Remodelling a small helical binder against a Knr4/Smi1-like domain

The target is a Knr4/Smi1-like domain-containing protein from Pseudoduganella lutea, and the sequence shown may be one domain of it. The binder is a minibinder of 71 residues. Each chain is numbered from its first residue.

Target sequence: MPNDMKFSSPDRKITESDINSVEATIGLLFPSVLRRQYLQSNGGVPEPYVYEDACIDTVVCEFIPIISDRGRCTAVSMYQNLVLDKGIVFLSYFPFAIDGGGDYFFADCSTEIAEVSFFSGELRSLIPLSIGISEFWMKLKPE

Starting binder sequence: MRERTVAELFEALAEIAERADARGHFTPEDKRAQHALHAEVRRQAPDVDLAPGQSPSDPDYYRAQRERYRR

The two are predicted to dock like this:
């Protein structure tokens, strides 16, 4: 099977030690599949980028970096705001990507496969996609 | 037709965001149009951050960026 997904415009390269520090700061351990993603690409714009299934049809705008030298908000600050402060999802859910309309994809870090859910601001509800993050990457398609 | 300037691209992004805000959501077509405009902005102005924390769905953000790129 070809693995032809790529990321453009990632933030700075990060190390295992950087990831360990993030985990300690937020009190959440990343599943191995998500940790490898951040080691390979700290954020970035995916290609391909369309996610479509029976429940949602959207564009993945960006995978969000966990550390940034560009003075932008990171997935850590989004976790602190959306999960710790506002409590819109369970504590094990980590926001790893955002769609074109500003809604978030969450990975359930209590699962080995990092199960993916989409929080719809329109519906004010979490929509489980019933796949792990590796399968989510494989399901992204071109327009 | 000539290639749009960065400022013109930001105005187009602001217009999509305004329509989506008036509707109450982004349609799939809005998201695709936004993605194409984001790609062209990144090509012409690679230092701009179009991602979360700077609110890529906010027309005021896009119009502020438009003013930075006017000549």
């Amino acid at each position: 099977m070809p693995n032809d997904m790529k990321f453009s415009s990632p933030d700075r390269k990060i190390t295992e030690s950087d990831i360990n520090s993030v985990e300690a700061t937020i009190g959440l351990l990343f599943p191995s599949v998500l940790r490898r993603q951040y080691l390979q690409s700290n954020g970035g714009v995916p290609e391909p980028y369309v996610y479509e299934d029976a429940c949602i049809d959207t564009v993945v705008c960006e995978f969000i970096p966990i550390i940034s030298d560009r003075g932008r908000c990171t997935a850590v600050s989004m976790y602190q705001n959306l999960v710790l402060d506002k409590g819109i999802v369970f504590l094990s859910y980590f926001p790893f990507a955002i769609d074109g309309g500003g809604d978030y994809f969450f990975a359930d870090c209590s699962t080995e496969i990092a199960e993916v859910s989409f929080f719809s601001g329109e519906l004010r509800s979490l929509i489980p996609l019933s796949i792990g993050i590796s399968e989510f990457w494989m399901k992204l398609k071109p327009e | 037709m000539r290639e749009r300037t960065v400022a013109e691209l930001f105005e187009a992004l602001a217009e999509i965001a305004e329509r989506a805000d008036a509707r109450g959501h982004f349609t799939p077509e809005d998201k695709r149009a936004q993605h194409a405009l984001h790609a062209e902005v990144r090509r012409q102005a690679p230092d701009v951050d179009l991602a979360p924390g700077q609110s890529p769905s906010d027309p005021d953000y896009y119009r502020a960026q438009r003013e930075r790129y006017r000549r």

Structures and outcomes here are all computed, not measured: they are what a structure prediction model leads one to expect, and real binding may differ.

The site on the target is built largely from strands and the loops between them. It is rich in acid, with Asp57, Glu62, Asp99, Asp103, Glu122 and Glu143, but Arg70 and Arg72 form a basic patch to one side. Between the charges lie less polar surfaces, among them Val45, Tyr49, Val59, Ile64, Met78 and Ile98, and a flat glycine stretch, Gly100 to Gly102.

The starting binder meets this site with its second helix and two loops. On the helix, Lys31 forms a salt bridge with target Asp99 and a hydrogen bond with Thr58, Arg32 pairs with Asp57 and Glu143, His35 packs against Tyr49 and Val59, and Arg42 lies against Val45. Pro28, near the start of the helix, rests on Asp57. In the loop before it, His25 touches Glu122 and Phe26 covers Gly101. In the loop after it, Asp49 forms a salt bridge with Arg72. Each mutant below is compared with the incumbent, the best design so far.

The first mutant joins one helix change, p.Arg32Ala, to two in the loop after it, p.Asp49Asn and p.Ala51Ser. The triple mutant binds the target far worse, probably. In the incumbent, Arg32 pairs with target Asp57 and Glu143, and Asp49 with Arg72, while Ala51 only grazes Glu62 and Arg72. Alanine and asparagine carry no charge, so a likely reason is the loss of these ion pairs. The model does not place the mutant convincingly, so its new contacts cannot be read, and the three changes cannot be separated. The starting design remains the incumbent.

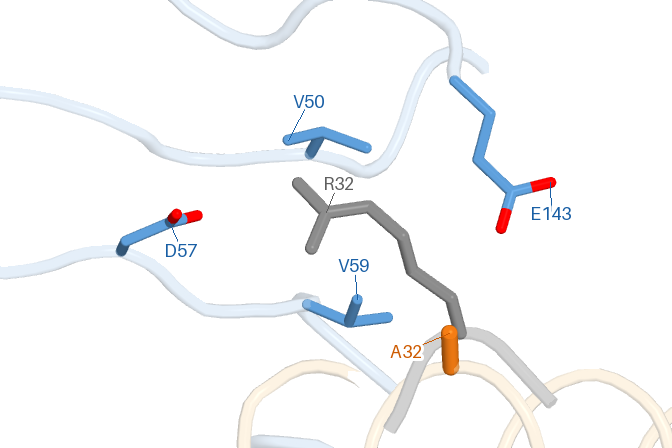
The p.Arg32Ala change, with the old side chain in gray, the new one in orange and target residues Val50, Asp57, Val59 and Glu143 in blue. Dashes in these pictures mark polar contacts in a single prediction; the description keeps to bonds found in a majority of the models.

The next mutant alters two neighbours in the later loop, p.Ala51Lys and p.Pro52Phe. Carrying both, the binder is probably no different from the incumbent in strength. Pro52 has only light contact with target Arg72, Cys73, Met78 and Tyr104; Phe52 packs against Cys61 and Glu62 instead. Lys51 merely grazes Gly71. The backbone of Gly53 gains a hydrogen bond to Tyr104, but Asp49 loses its salt bridge with Arg72 and Arg42 its packing on Val45. Gains and losses may roughly cancel. Neither change is kept.

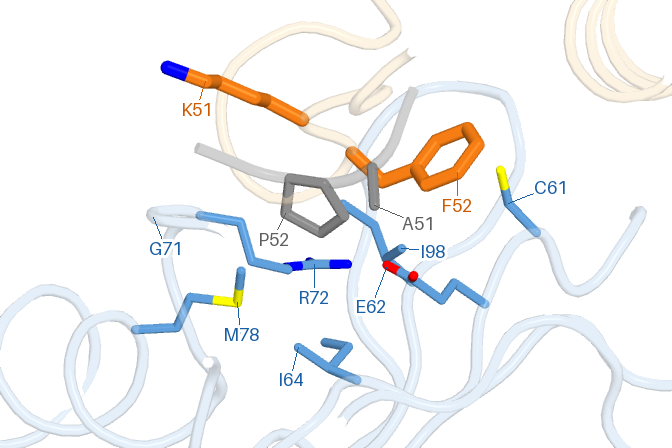
The p.Pro52Phe and p.Ala51Lys changes near target residues Cys61, Glu62, Arg72 and Met78.

Three basic residues of the second helix change together in p.Lys31Arg, p.Arg32Ala and p.Arg42Gln. If these are engineered into the binder, the target will find it a much looser partner, by prediction. Lys31 holds Asp99 and Thr58 in the incumbent, Arg32 holds Asp57 and Glu143, and Arg42 packs on Val45. Two positive charges disappear beside an acidic surface, which plausibly weakens the attraction. No trustworthy arrangement of the mutant emerges, so the share of each change stays unknown. The incumbent stands.

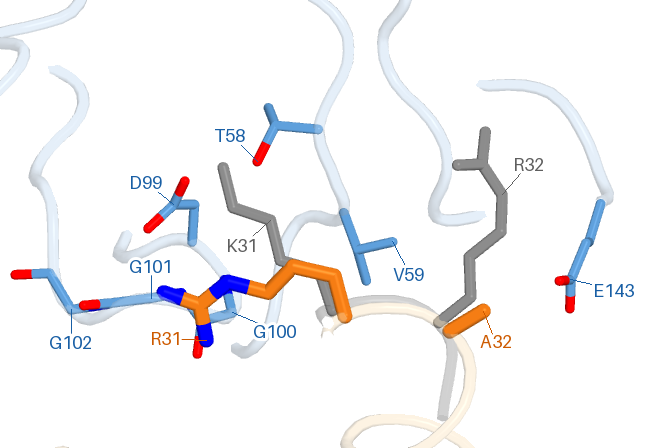
The p.Lys31Arg and p.Arg32Ala changes laid onto the earlier design's pose, with target residues Thr58, Val59, Asp99 and Glu143.

Another mutant combines p.Phe26Tyr, in the loop before the second helix, with p.Arg32Gly on the helix and p.Asp49Glu in the loop after it. Predicted outcome: a large loss of affinity. Phe26 covers target Gly101 in the incumbent, and Arg32 and Asp49 make the salt bridges already described. Tyrosine keeps an aromatic ring and glutamate keeps the negative charge, whereas glycine has no side chain with which to reach Asp57 or Glu143. That makes the glycine a reasonable suspect, though no more, since the mutant's pose is unreliable. The incumbent is unchanged.

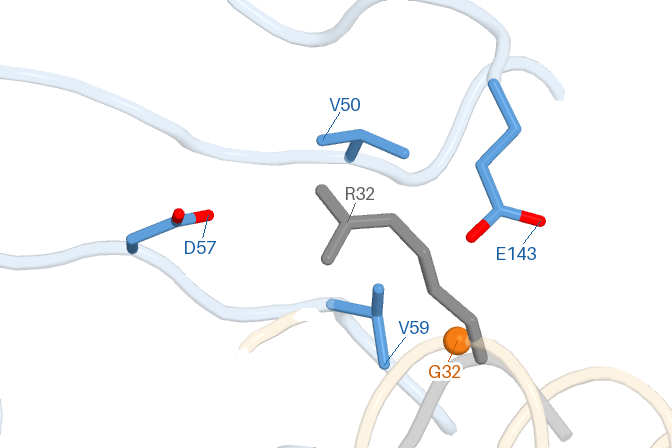
The p.Arg32Gly change beside target residues Val50, Asp57, Val59 and Glu143.

A single change follows in the later loop, p.Pro52Ile. Scoring it suggests better binding to the target. The light contacts of Pro52 give way to packing of Ile52 on target Cys61 and Glu62. The backbone of Gly53 now forms a hydrogen bond to Glu62 and Gln54 packs on Cys73, while the salt bridge from Asp49 to Arg72 is lost. A longer aliphatic side chain probably offers this surface more to pack against. Phe52 reached the same two residues without a predicted gain, but it came with Lys51, so the two cannot be compared cleanly. Ile52 is carried forward.

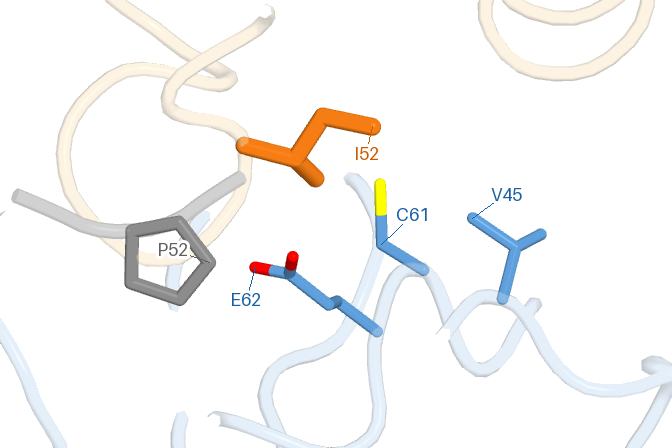
The p.Pro52Ile change, with the old binder laid onto the new pose, near target residues Val45, Cys61 and Glu62.

The same loop then takes three changes, p.Asp49Val, p.Ser55Glu and p.Pro56Ile. If we introduce them together, what we can expect to see is tighter binding. Asp49, which by now only brushes target Arg70, becomes a valine that packs on Arg70 and Arg72. Position 55 has no steady contact before or after. Pro56 lies on Ile98, and Ile56 moves to Gly101 and Gly102. Leu50 gains a backbone hydrogen bond to Arg72, and Ile52 shifts from Cys61 towards Ile64 and Pro65. Wider nonpolar packing is a plausible cause, but the credit cannot be divided. All three changes are kept.

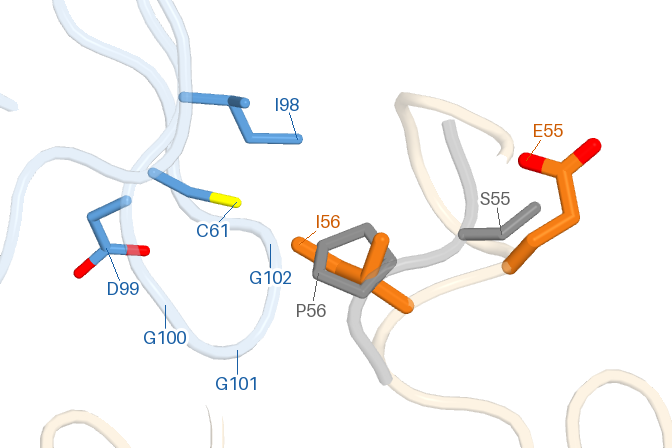
The p.Pro56Ile and p.Ser55Glu changes near target residues Ile98, Gly101 and Gly102.

Next come p.Phe26Tyr, in the loop before the second helix, and p.Leu50Glu and p.Ser57Lys, in the loop after it. This mutant binds the target far worse, probably. Tyr26 still packs on target Gly101, and Lys57 gains a salt bridge with Asp103 and packing on Gly101 and Gly102. Glu50 pairs with Arg72 in place of the backbone hydrogen bond that Leu50 made there, but it also sits close to Glu62, a like charge. That repulsion may outweigh the new ion pairs, although the changes are not tested apart. The incumbent keeps Phe26, Leu50 and Ser57.

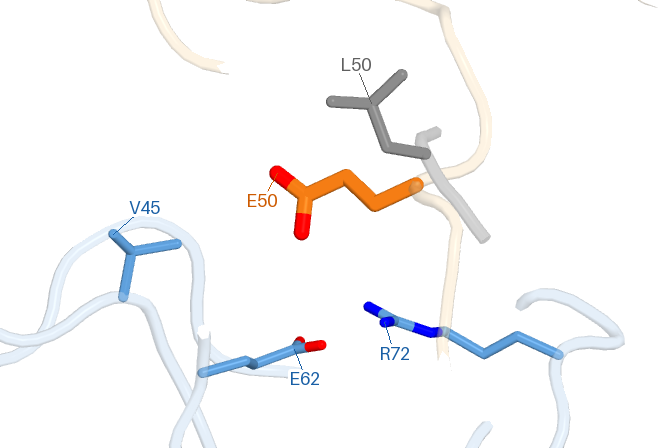
The p.Leu50Glu change between target residues Glu62 and Arg72, with Val45 nearby.

The following mutant pairs p.His35Ile, on the second helix, with p.Leu50Tyr, in the loop beyond. Carrying both, the binder is probably much weaker than the incumbent. His35 packs on target Tyr49 and Val59, and Leu50 holds Arg72 through its backbone. Isoleucine is nonpolar but lacks the flat ring of histidine, which may suit Tyr49 less well. The model gives no dependable pose, so neither change can be singled out. Both are dropped.

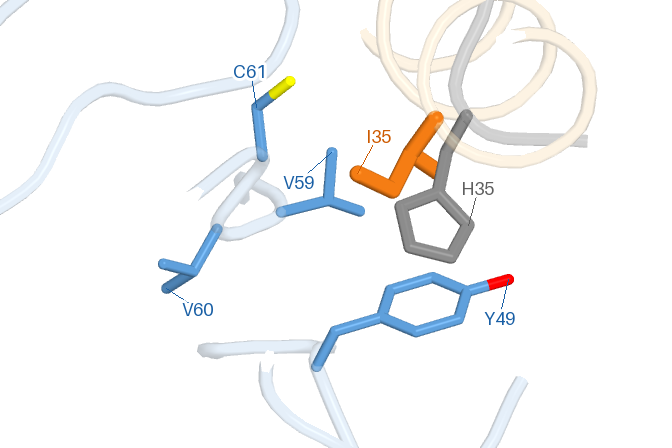
The p.His35Ile change beside target residues Tyr49, Val59, Val60 and Cys61.

Three positions change in p.Pro28Ala, at the start of the second helix, and p.Val49Asp and p.Ile52Pro, in the later loop; the last two restore the starting residues. If they are engineered into the binder, the target will find it a much looser partner, by prediction. Ala28 only grazes target Asp57, where Pro28 packs. Asp49 regains its salt bridge with Arg72. Pro52 touches Arg72, Met78 and Ile98 but gives up Glu62, Ile64 and Pro65, and the backbone hydrogen bond from Leu50 to Arg72 goes. The recovered ion pair seems not to repay the lost packing. The incumbent stays as it is.

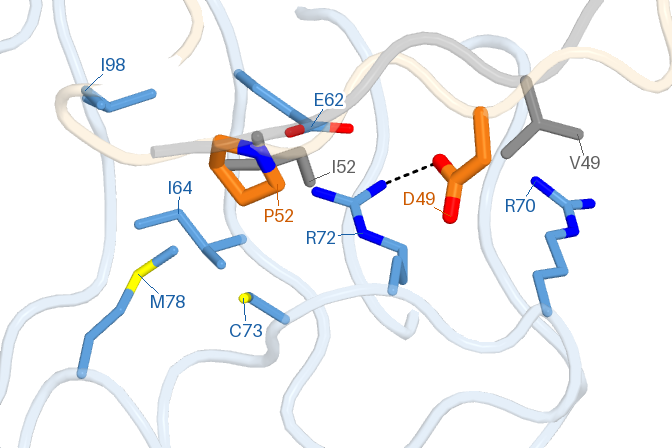
The p.Ile52Pro and p.Val49Asp changes near target residues Glu62, Ile64, Arg72 and Met78.

Two tyrosines enter in the next mutant, p.His25Tyr in the loop before the second helix and p.Arg66Tyr on the third helix. Predicted outcome: a gain of affinity. Tyr25 packs on target Glu122 just as His25 does, and position 66 has no steady contact in either form. The visible shift is at Lys31, which adds a salt bridge with Asp103 while giving up its hydrogen bond to Thr58 and its packing on Val59. Arg42 again packs on Val45. Having two acids near one lysine may help, but how the new tyrosines bring this about is unclear. Both are carried forward.

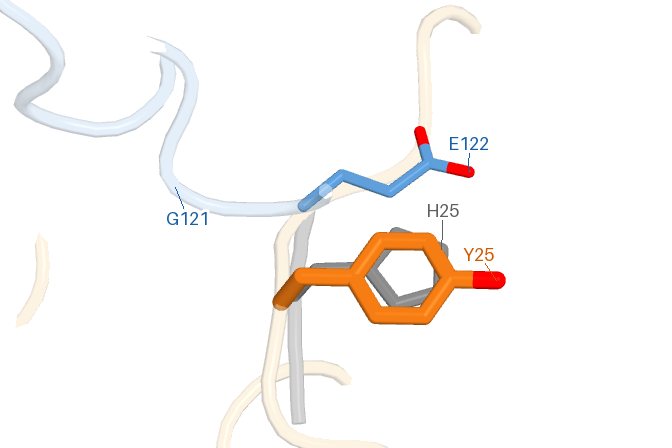
The p.His25Tyr change beside target residues Gly121 and Glu122.

A lone change on the second helix follows, p.Lys31Arg. Scoring it suggests poorer binding to the target. Lys31 forms salt bridges with target Asp99 and Asp103. Arg31 keeps the first and loses the second, while gaining hydrogen bonds to Thr58 and to the backbone of Asp57. The positive charge is preserved, so charge alone does not account for the result; the larger arginine may simply fit less well between the two acids. Lys31 stays.

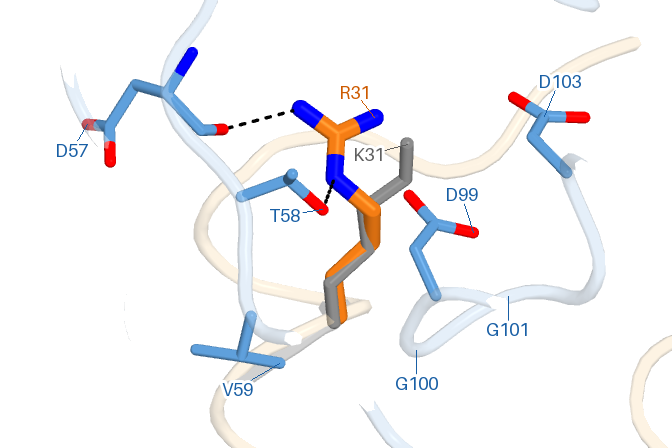
The p.Lys31Arg change among target residues Asp57, Thr58, Asp99 and Asp103.

The same position is tested with p.Lys31Gln. If we introduce it, what we can expect to see is much looser binding. Glutamine is polar but uncharged, so it cannot form the salt bridges that Lys31 makes with target Asp99 and Asp103, and this is the likely reason. The mutant's own contacts cannot be read with any assurance. The incumbent keeps its lysine.

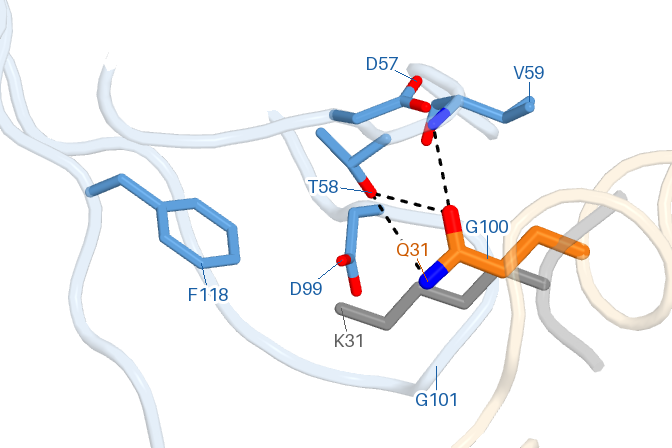
The p.Lys31Gln change near target residues Asp57, Thr58, Asp99 and Gly100.

Another mutant brings together p.Tyr25Met, in the loop before the second helix, p.Lys31Val, on the helix, and p.Leu50Tyr, in the loop after it. It binds the target far worse, probably. Tyr25 packs on target Glu122, Lys31 pairs with Asp99 and Asp103, and Leu50 holds Arg72 through its backbone. Valine is short and uncharged and cannot replace the lysine's ion pairs, which probably contributes. The other two changes may matter as well, and the uncertain pose does not settle it. None is kept.

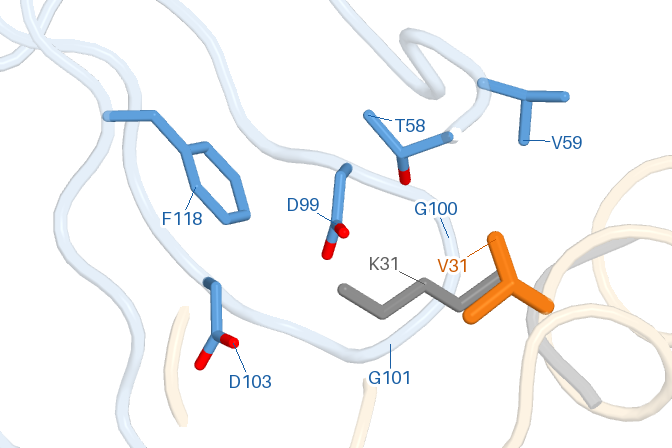
The p.Lys31Val change facing target residues Thr58, Asp99, Gly100 and Asp103.

Two hydrophobic loop residues shrink in p.Phe26Leu and p.Ile52Gly, one on each side of the second helix. Carrying both, the binder is probably much weaker than the incumbent. Phe26 packs on target Gly101, and Ile52 on Glu62, Ile64, Arg72 and Cys73. Glycine removes the whole side chain at position 52, so lost packing is a sensible explanation, though leucine's part is unknown and the mutant has no reliable pose. The incumbent stands.

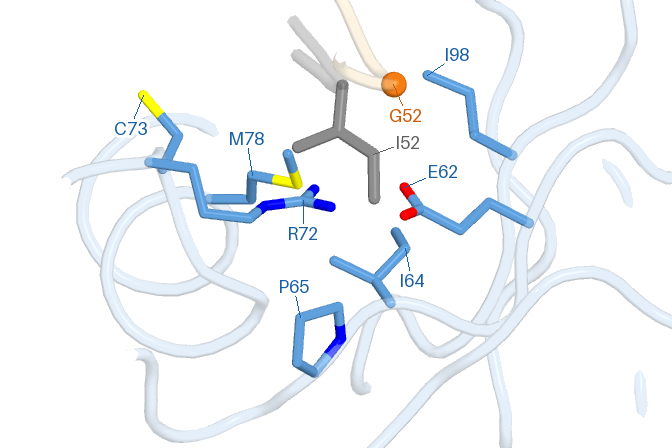
The p.Ile52Gly change near target residues Glu62, Ile64, Arg72 and Cys73.

A gentler change at the same loop position is p.Ile52Val. If it is engineered into the binder, the target will find it a looser partner, by prediction. Val52 keeps its contact with target Arg72 and picks up Ile98, but loses Glu62, Ile64 and Cys73. The salt bridge from Arg42 to Glu62 and the backbone hydrogen bond from Leu50 to Arg72 also vanish. Valine is one carbon shorter than isoleucine, and that small loss of reach may be enough. Ile52 is retained.

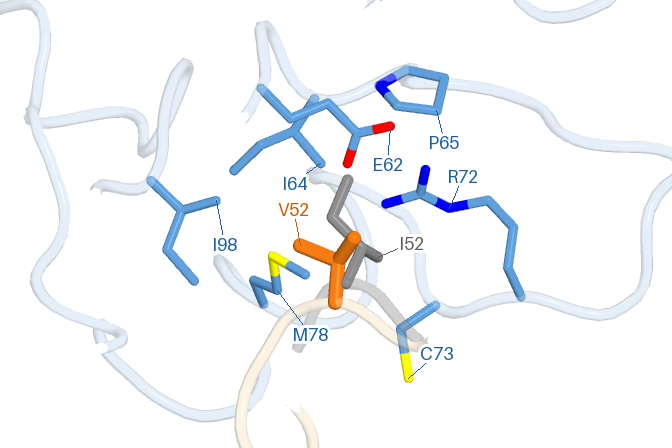
The p.Ile52Val change near target residues Glu62, Ile64, Arg72 and Ile98.

In the loop before the second helix, p.Tyr25Trp exchanges one aromatic residue for another. Predicted outcome: no real change in affinity. Both side chains pack on target Glu122, and a broad aromatic surface is probably what they share there. Tyr25 stays in the incumbent.

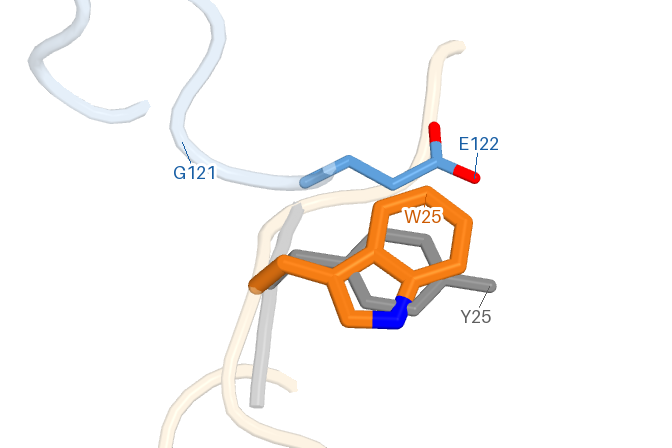
The p.Tyr25Trp change beside target residues Gly121 and Glu122.

The first helix is altered by p.Leu13Ala. Scoring it suggests better binding to the target. Position 13 has no steady target contact before or after, and no other contact is seen to change. The interface therefore does not explain the gain; an effect within the binder itself is possible but not shown. Ala13 is carried forward.

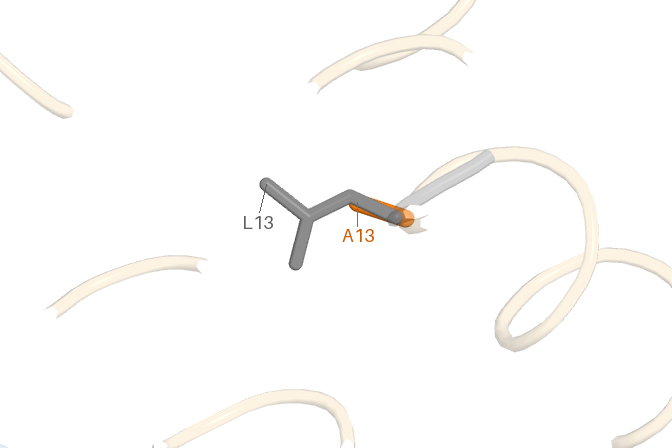
The p.Leu13Ala change on the first helix, with no target residue close enough to be drawn.

Two neighbours on the second helix change in p.Gln34Phe and p.His35Pro. If we introduce them, what we can expect to see is much looser binding. Phe34, like Gln34, only skims target Gly100. Pro35 still packs on Val59 but loses Tyr49, and the backbone hydrogen bond from Leu50 to Arg72 disappears. Proline fits poorly within a helix, so a disturbed helix is a fair inference, though Phe34 may contribute. Neither change is kept.

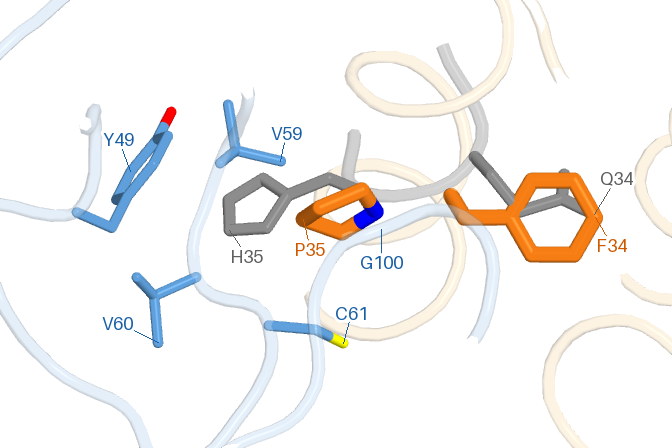
The p.His35Pro and p.Gln34Phe changes beside target residues Tyr49, Val59 and Gly100.

The overall best is therefore the mutant that gained p.Leu13Ala. It also carries p.His25Tyr, p.Asp49Val, p.Pro52Ile, p.Ser55Glu, p.Pro56Ile and p.Arg66Tyr, and is predicted to bind far better than the starting design, in a pose the model holds with confidence.

Final binder sequence: MRERTVAELFEAAAEIAERADARGYFTPEDKRAQHALHAEVRRQAPDVVLAIGQEISDPDYYRAQYERYRR

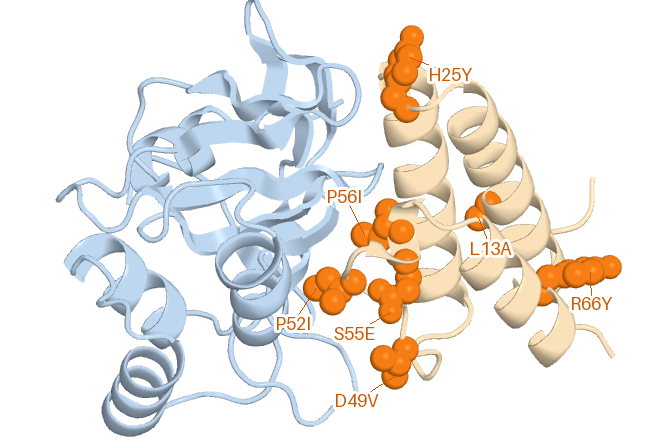
The whole final complex, with the target in pale blue, the binder in pale orange and the side chains that differ from the start as orange spheres.

What this target wants, as far as the predictions show, is a basic helix flanked by nonpolar loops. Position 31 is the clearest case on the helix: the predictions favor lysine, facing Asp99 and Asp103, with arginine poorer and glutamine much poorer, each tested alone. Arginine at 32, facing Asp57, also looks valuable, since both mutants with alanine and the one with glycine fare far worse, but always in company with other changes. Arg42, which packs on Val45 and pairs with Glu62, is worth keeping on similar, weaker evidence. His35 suits Tyr49 and Val59, and the mutants with isoleucine or proline there do badly, again alongside other changes.

In the loop after the helix, position 52 calls for isoleucine. It improves on proline and outdoes valine in single tests, and glycine fails in a pair. Valine at 49, against Arg70 and Arg72, and isoleucine at 56, against the glycine stretch and Ile98, arrive together in a better mutant, so their separate worth is unproven. Leu50 is best left alone: glutamate, near Glu62, and tyrosine both appear only in much weaker mutants.

In the loop before the helix, position 25 takes tyrosine or tryptophan equally well against Glu122, and Phe26 on Gly101 has no tested replacement that comes through well, though none is tried alone. The predictions advise against removing positive charge that faces the acids, placing negative charge near Glu62, trimming Ile52, or putting proline within the second helix. The gain from Ala13 is a reminder that residues away from the interface can matter too, for reasons the contacts do not reveal.